# Tuning a nanobody against a MoaD family protein

Our starting design is a nanobody of 116 residues, sitting across helices and neighbouring loops of a MoaD family protein from Methanocorpusculaceae. Every structure and binding effect we discuss is computed, not measured.

Here is the target: MPQITIRSFAKFRELFGEVNTVSVPEGTSILGALLAFAKTQKDGMDELFAGGKLGSHIILMYNRERIDSDDAKTIHMAEGDELVIYPPVSGG

And here is the starting nanobody: QLQLVESGGGLVQAGGSLRLSCTASGSAELMGWFRQGPGKEREFVAVIFGGDGSPYYVDSVKGRFTISRDNAKNTLYLQMNSLKSEDTAVYYCAAAVDINTLDFYWGKGTRVTVSS

Predicted starting complex, target first:
């Protein structure tokens, strides 16, 4: 099972902590990994997902590159991968 | 491909209860209920994971609504208690076959009206 790092900034850092290690099954997409992480966190589903989708204003970085939600569905996690999450900038 | 049919909507007085059902044509890793109130965007209500059966709810319904599923019948339920006028909406059944993509299939909705 790949072990990955999720690094949280700003509001997410306060809610979830700065760094979290998550083990996910092989074949798990970035989106699947974020779902697994959100399930383990207080208010994680509410904060990261809206309307059954990853929050539209969340900034997501995969191994130092910004990605969008379509990338999150197709890129699969590998051992040592890093995800970075930033909260919405212009709020809702 | 995946078909979802809701039932159980209707008119109910505030404080009352209603049970929604959704029958799916196949299994899904995530199933849930969404709703769209008058003049509002469709919003998340509750989801339940197929693997461990973990339920998750929007804050406004916690303690009042219970999501459950009957795997033998491919049927999803939403038990709605202590209904409020703000719960008035078209309720949509939704299902994602694969949580890695979260591509939802949608039912056509069932109307719930809560009168004061």
């Amino acid at each position: 099972m790949p072990q990955i790092t999720i690094r949280s900034f700003a509001k997410f850092r306060e809610l979830f902590g700065e760094v979290n290690t998550v083990s996910v099954p092989e074949g798990t997409s970035i989106l699947g990994a974020l779902l697994a992480f959100a399930k383990t966190q207080k208010d994680g589903m509410d904060e990261l997902f809206a309307g059954g989708k990853l929050g539209s204003h969340i900034i997501l970085m995969y191994n130092r590159e910004r990605i969008d939600s379509d990338d999150a569905k197709t890129i699969h996690m590998a051992e040592g991968d890093e995800l970075v999450i930033y909260p919405p900038v212009s709020g809702g | 491909q995946l078909q979802l049919v809701e039932s159980g909507g209707g008119l109910v007085q505030a404080g009352g209860s209603l049970r929604l059902s959704c029958t799916a044509s196949g299994s899904a890793e995530l199933m849930g209920w969404f709703r769209q109130g008058p003049g509002k965007e469709r919003e998340f209500v509750a989801v339940i994971f197929g693997g461990d059966g973990s339920p998750y709810y929007v804050d406004s319904v916690k303690g009042r609504f219970t999501i459950s599923r009957d795997n033998a019948k491919n049927t999803l339920y939403l038990q709605m208690n202590s209904l409020k006028s703000e719960d008035t909406a078209v309720y949509y059944c939704a299902a994602a076959v694969d949580i890695n993509t979260l591509d939802f299939y949608w039912g056509k909705g069932t109307r719930v009206t809560v009168s004061s």

We number each chain sequentially, without an antibody numbering scheme. The binder's I99 and L102 cover a hydrophobic patch around target L35, while its N100 hydrogen-bonds to target S29. Binder F49 and Y56 lean on target K39. Salt bridges join binder D52, K62 and D103 to target K39, D46 and K73, respectively.

Each candidate is made from the best design so far, which we call the parent, and is compared with it.

## Candidate 1

We begin with I to E at position 99 and N to S at position 100. The isoleucine touches target L35; the asparagine rests on target T28 and hydrogen-bonds to S29. As a result of these mutations, predicted affinity decreases. No reliable pose emerges, and we cannot divide the blame between them.

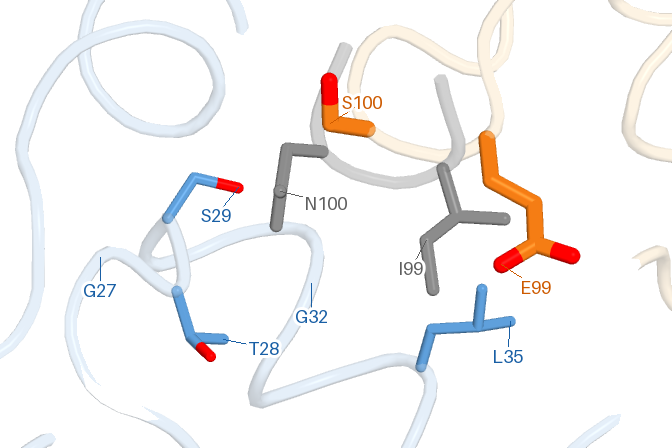
I to E at position 99 and N to S at position 100 near target T28, S29 and L35, with old side chains gray, new ones orange and target residues blue. Here and below, any dashes link polar atoms that lie close in one sampled model; only those that persist from model to model count as bonds in the text.

## Candidate 2

Next comes S to Y at position 54, where the serine just grazes target K39. Introducing this tyrosine decreases the binder's computed affinity. Its placement is uncertain; perhaps the ring is hard to accommodate in the loop as it stands.

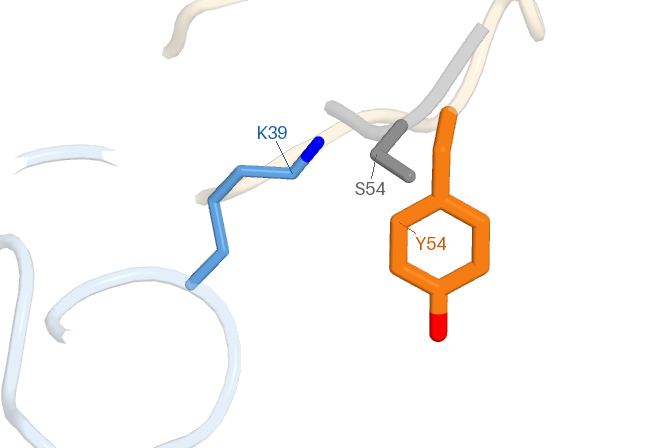
S to Y at position 54, beside target K39.

## Candidate 3

Now take I to Q at position 99, the residue lying against target L35. Introducing glutamine is expected to lower binding. We have no dependable structure, but a polar amide is probably a poorer partner for leucine.

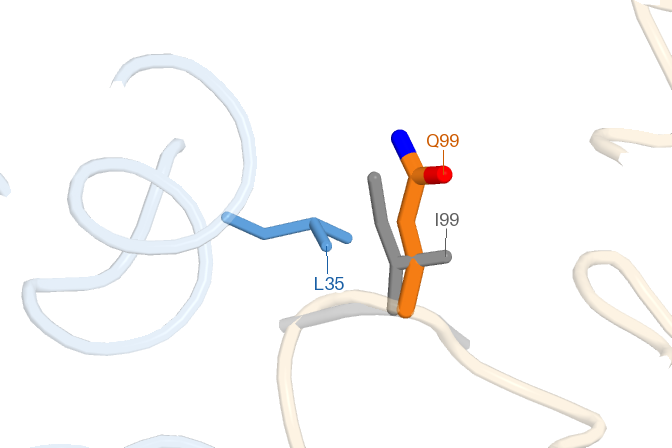
I to Q at position 99, beside target L35.

## Candidate 4

Here I to Q at position 99 comes with F to Y at position 104. The old residues touch target L35 and G52, respectively. This variant's affinity is estimated to be lower than the parent's. Its pose is unresolved, and since the glutamine loses by itself, we learn little about the tyrosine.

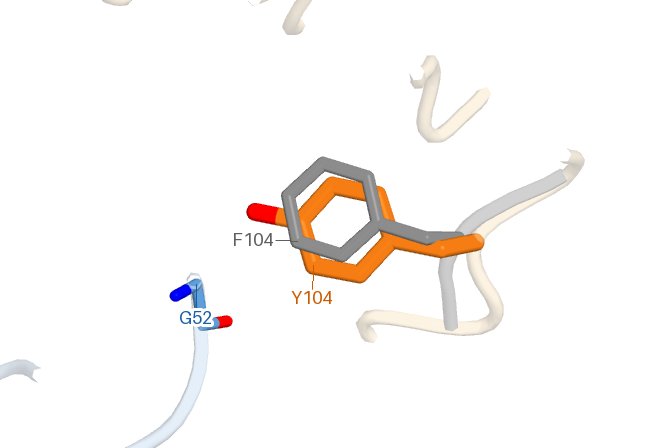
F to Y at position 104 near target G52, with the variant laid onto the parent's pose.

## Candidate 5

Consider T to E at position 101, which only brushes target L31 and K73. As a result of this mutation, modelled affinity decreases. Glutamate might have paired with the lysine, but no trustworthy pose shows that. Placing a charge near the leucine may be costly.

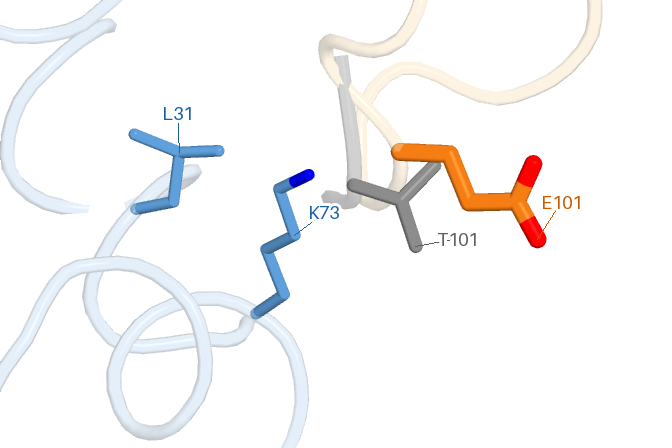
T to E at position 101, overlaid on the parent's pose near target L31 and K73.

## Candidate 6

We pair L to N at position 102 with D to F at position 103. The leucine nestles among target L31, L35, F49 and G52, and the aspartate bridges to target K73. Introducing both decreases predicted affinity, with no settled pose. Losing hydrophobic packing, the charge pair or both could explain it.

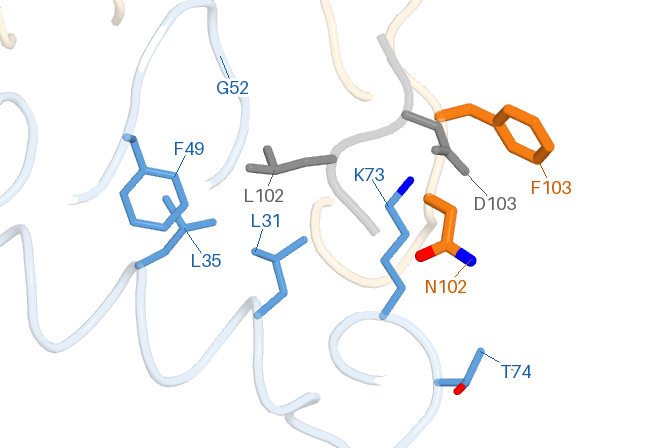
L to N at position 102 and D to F at position 103, overlaid on the parent's pose near target L31, L35, F49 and K73.

## Candidate 7

What about D to F at position 52, whose aspartate forms a salt bridge with target K39? Introducing phenylalanine is predicted to lower binding. The geometry is uncertain, but a neutral ring cannot keep that bridge, which may be the reason.

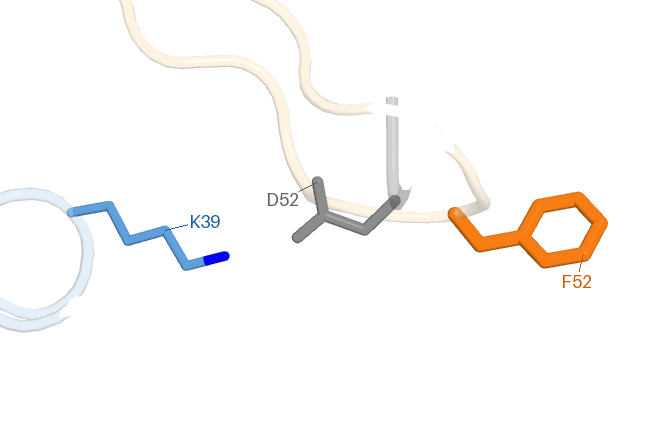
D to F at position 52, beside target K39.

## Candidate 8

This candidate combines D to E at position 52 with T to W at position 101. The aspartate pairs with target K39, and the threonine skims target L31 and K73. Its affinity is estimated to fall below the parent's. Without a reliable pose, we can suspect either the longer acid or the bulky indole.

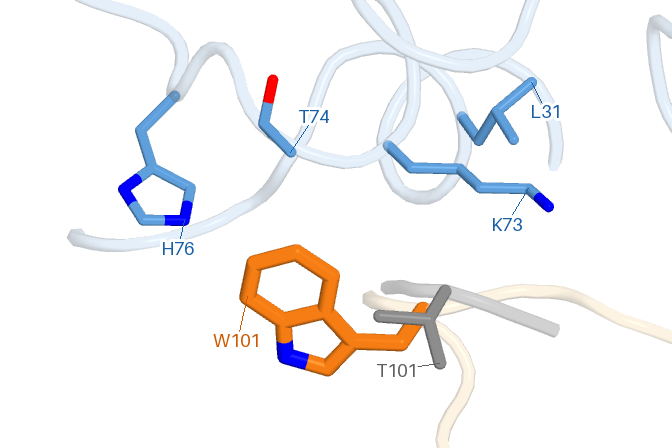
T to W at position 101, near target L31, K73, T74 and H76.

## Candidate 9

Now we have G to D at position 51, where the binder's glycine makes no lasting contact with the target. As a result of this mutation, predicted affinity increases. The aspartate forms a salt bridge with target K39, so extra negative charge beside binder D52 seems to suit that lysine. This becomes the parent.

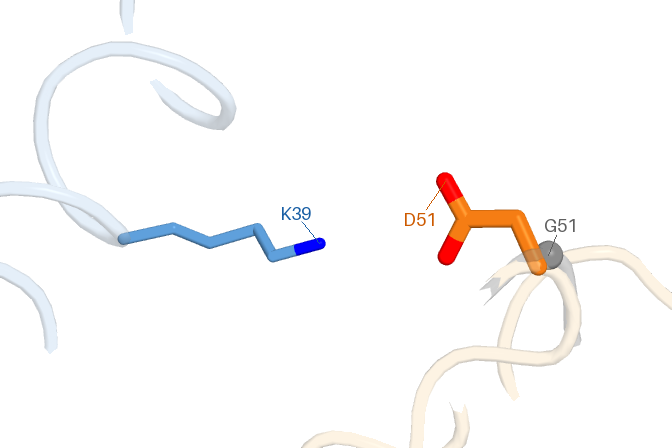
G to D at position 51, beside target K39.

## Candidate 10

On this parent we revisit S to Y at position 54, still in glancing contact with target K39. Introducing tyrosine decreases computed affinity. The pose is again unsettled, so the added aspartate apparently does not help the ring fit.

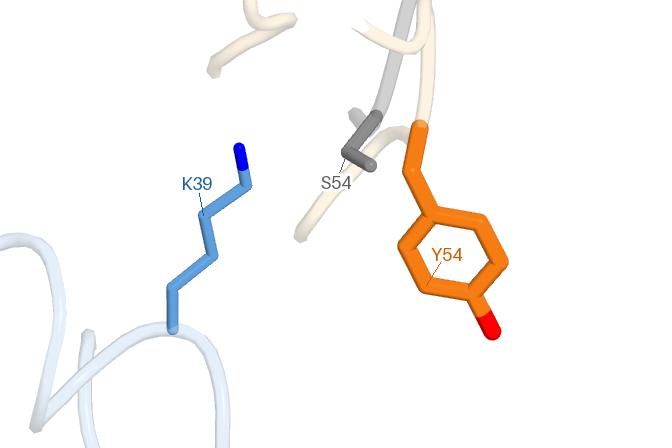
S to Y at position 54, with target K39.

## Candidate 11

Take F to W at position 49 together with N to Y at position 100. The binder's phenylalanine lies against target L35, K39 and M45, and its asparagine hydrogen-bonds to target S29. Introducing the pair is expected to lower binding sharply. No convincing pose results. Both side chains grow, and either might crowd a close fit.

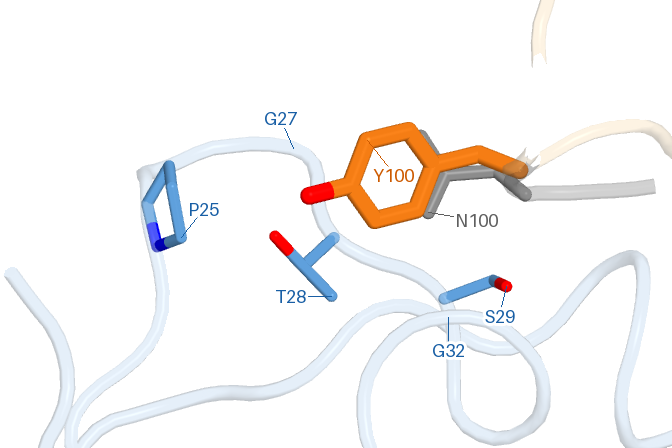
N to Y at position 100, overlaid on the parent's pose near target G27, T28, S29 and G32.

## Candidate 12

Next is L to W at position 102, where the leucine sits against target L31, L35 and F49. This variant's affinity is estimated to be far below the parent's. We cannot place it with confidence. Tryptophan is also hydrophobic, so size and shape are the likelier problem.

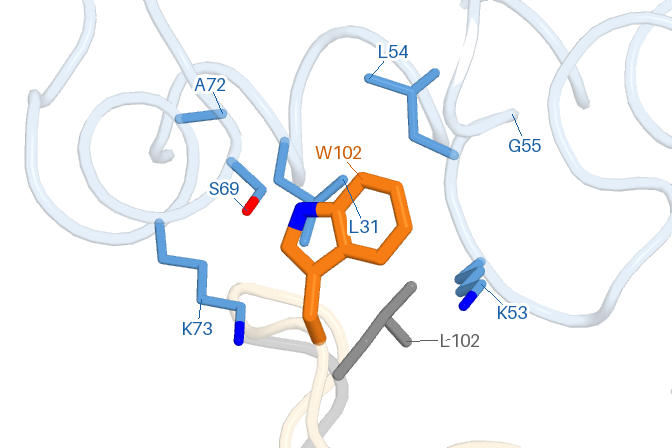
L to W at position 102, near target L31, L54, A72 and K73.

## Candidate 13

We turn to F to E at position 49, replacing the binder ring that touches target L35, K39 and M45. As a result, modelled affinity decreases.

The glutamate does bridge to target K39, but the pose shifts, and binder D51 and D52 both lose their bridges to that lysine. Binder F44 moves from target G51 to M45, binder Y56 hydrogen-bonds to the backbone of target Q41, and binder D59 pairs with target K42. These gains apparently do not repay the lost bridges and aromatic packing.

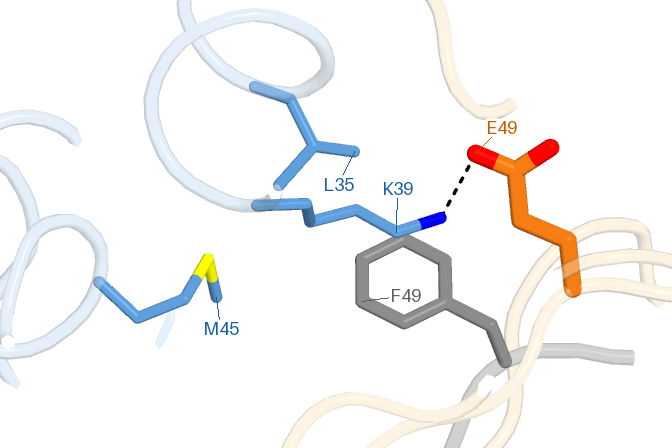
F to E at position 49, near target L35, K39 and M45.

## Candidate 14

Here is F to Y at position 104 by itself. In this parent, the phenylalanine only just reaches target G52. Introducing tyrosine greatly increases predicted affinity.

The residue now rests on that glycine and hydrogen-bonds to its backbone. Glycine leaves its backbone accessible, and the added hydroxyl probably takes advantage of that. We carry this mutation forward alongside binder D51.

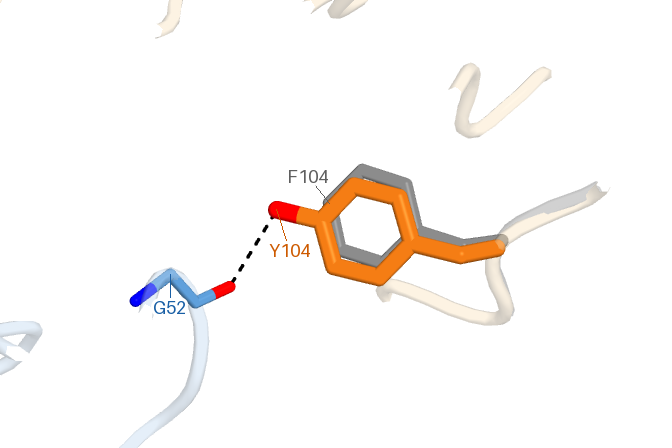
F to Y at position 104, beside target G52.

## Candidate 15

Now consider N to V at position 100. The asparagine lies along target T28 and S29 and hydrogen-bonds to the serine. Introducing valine is predicted to lower binding steeply. No firm pose is found; a likely cause is that valine's side chain cannot hydrogen-bond.

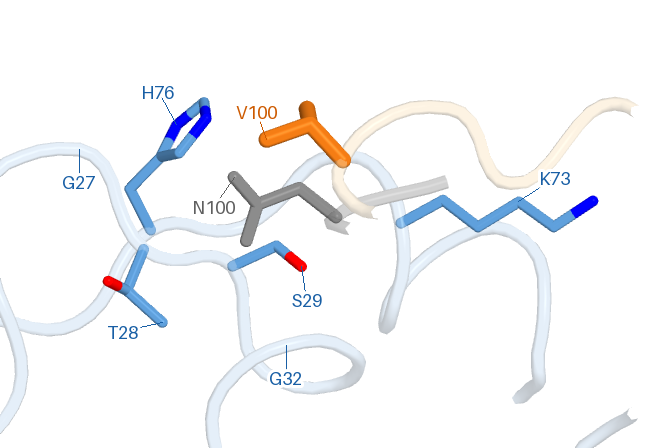
N to V at position 100, overlaid on the parent's pose near target G27, T28, S29 and G32.

## Candidate 16

We return to I to Q at position 99, against target L35. This variant's affinity is estimated to be much lower than the parent's. Glutamine still touches the leucine, and binder T101 gains contact with target K73, so the contacts do not explain the loss. Partly burying a polar amide may be the hidden cost.

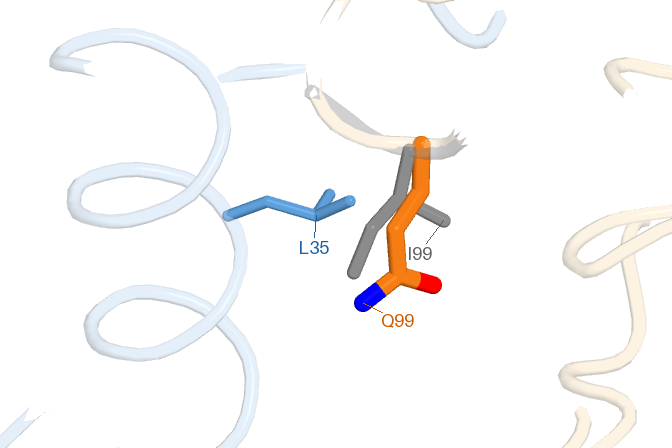
I to Q at position 99, with target L35.

## Candidate 17

Next, N to S at position 100 alone changes the hydrogen-bonding partner of target S29. As a result, computed affinity drops a long way, and the pose is undetermined. Serine is polar too, which suggests that asparagine's reach and amide geometry matter.

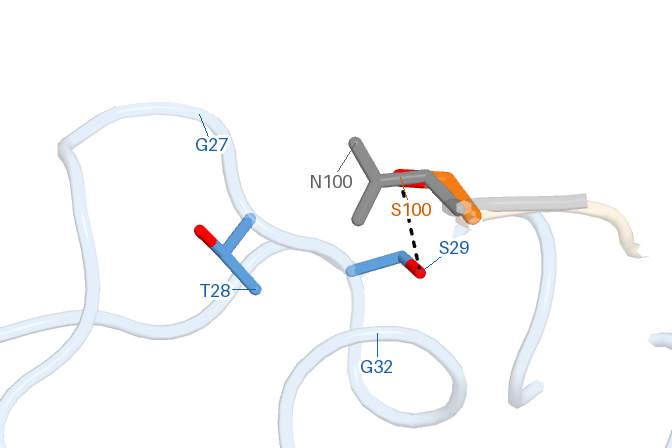
N to S at position 100, near target G27, T28, S29 and G32.

## Candidate 18

We see S to Y at position 54 on the current parent, whose serine lightly touches target K39. Introducing it greatly decreases predicted affinity. The tyrosine finds no consistent contact with the target. Losing so faint a touch hardly explains the drop; the loop may hold the ring awkwardly.

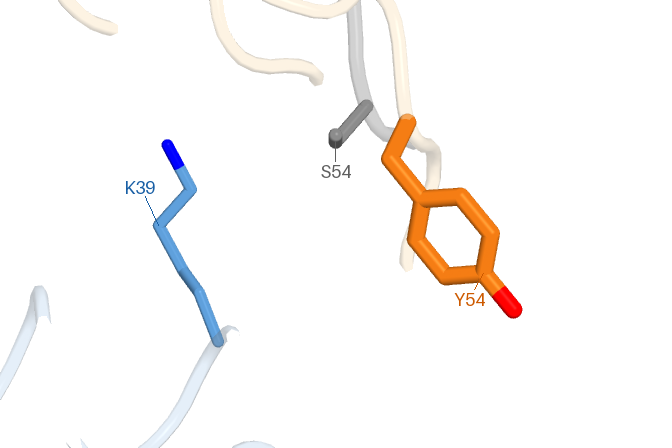
S to Y at position 54, shown with target K39.

## Candidate 19

Now S to Y at position 54 comes with P to T at position 55. The serine grazes target K39, and the proline has no stable target contact. Introducing both is expected to raise binding.

Binder Y54 now lies against target K39 and M45. Binder Y56 gains packing and a hydrogen bond with target D46, and binder T101 settles against target K73. The new T55 makes no steady contact, yet it is the only difference from candidate 18. Proline restricts the backbone, so replacing it may let the tyrosine find its place, although we never see the threonine alone. Both mutations are kept.

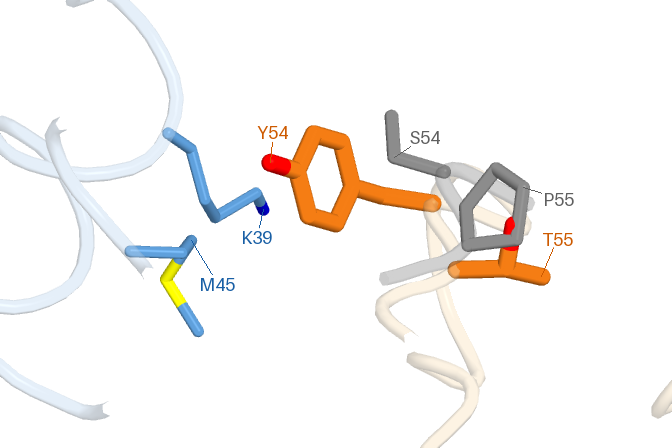
S to Y at position 54 and P to T at position 55, near target K39 and M45.

## What this target wants

Candidate 19 is our best design overall, predicted to bind far better than the start. It carries G to D at position 51, S to Y at position 54, P to T at position 55 and F to Y at position 104.

Here is its sequence: QLQLVESGGGLVQAGGSLRLSCTASGSAELMGWFRQGPGKEREFVAVIFGDDGYTYYVDSVKGRFTISRDNAKNTLYLQMNSLKSEDTAVYYCAAAVDINTLDYYWGKGTRVTVSS

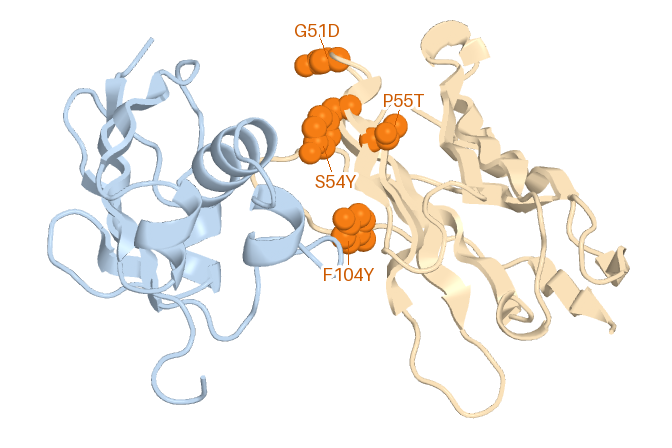
The whole final complex, with the target pale blue, the binder pale orange and side chains that differ from the start as orange spheres.

The final interface is modelled with confidence. Over the target's hydrophobic patch of L31, L35 and F49, the predictions favor medium-sized aliphatic side chains, the binder's I99 and L102. On either side they favor well-placed hydrogen bonds, from binder N100 to target S29 and from binder Y104 to the backbone of target G52.

Around target K39, they favor both rings and acids: binder F49, D51 and D52, plus Y54 when T55 accompanies it. The D51 salt bridge is absent from the final contacts, while that of D52 persists. Binder Y56 meets target D46 and binder D103 pairs with target K73, though neither is mutated alone.

The predictions argue against polar residues at binder position 99, replacing the asparagine at 100, glutamate at 101 and tryptophan at 102. They also discourage tyrosine at 54 while proline remains at 55. And near target K39, each kind of side chain appears to have its place, so keep the ring at binder position 49 and the acid at 52.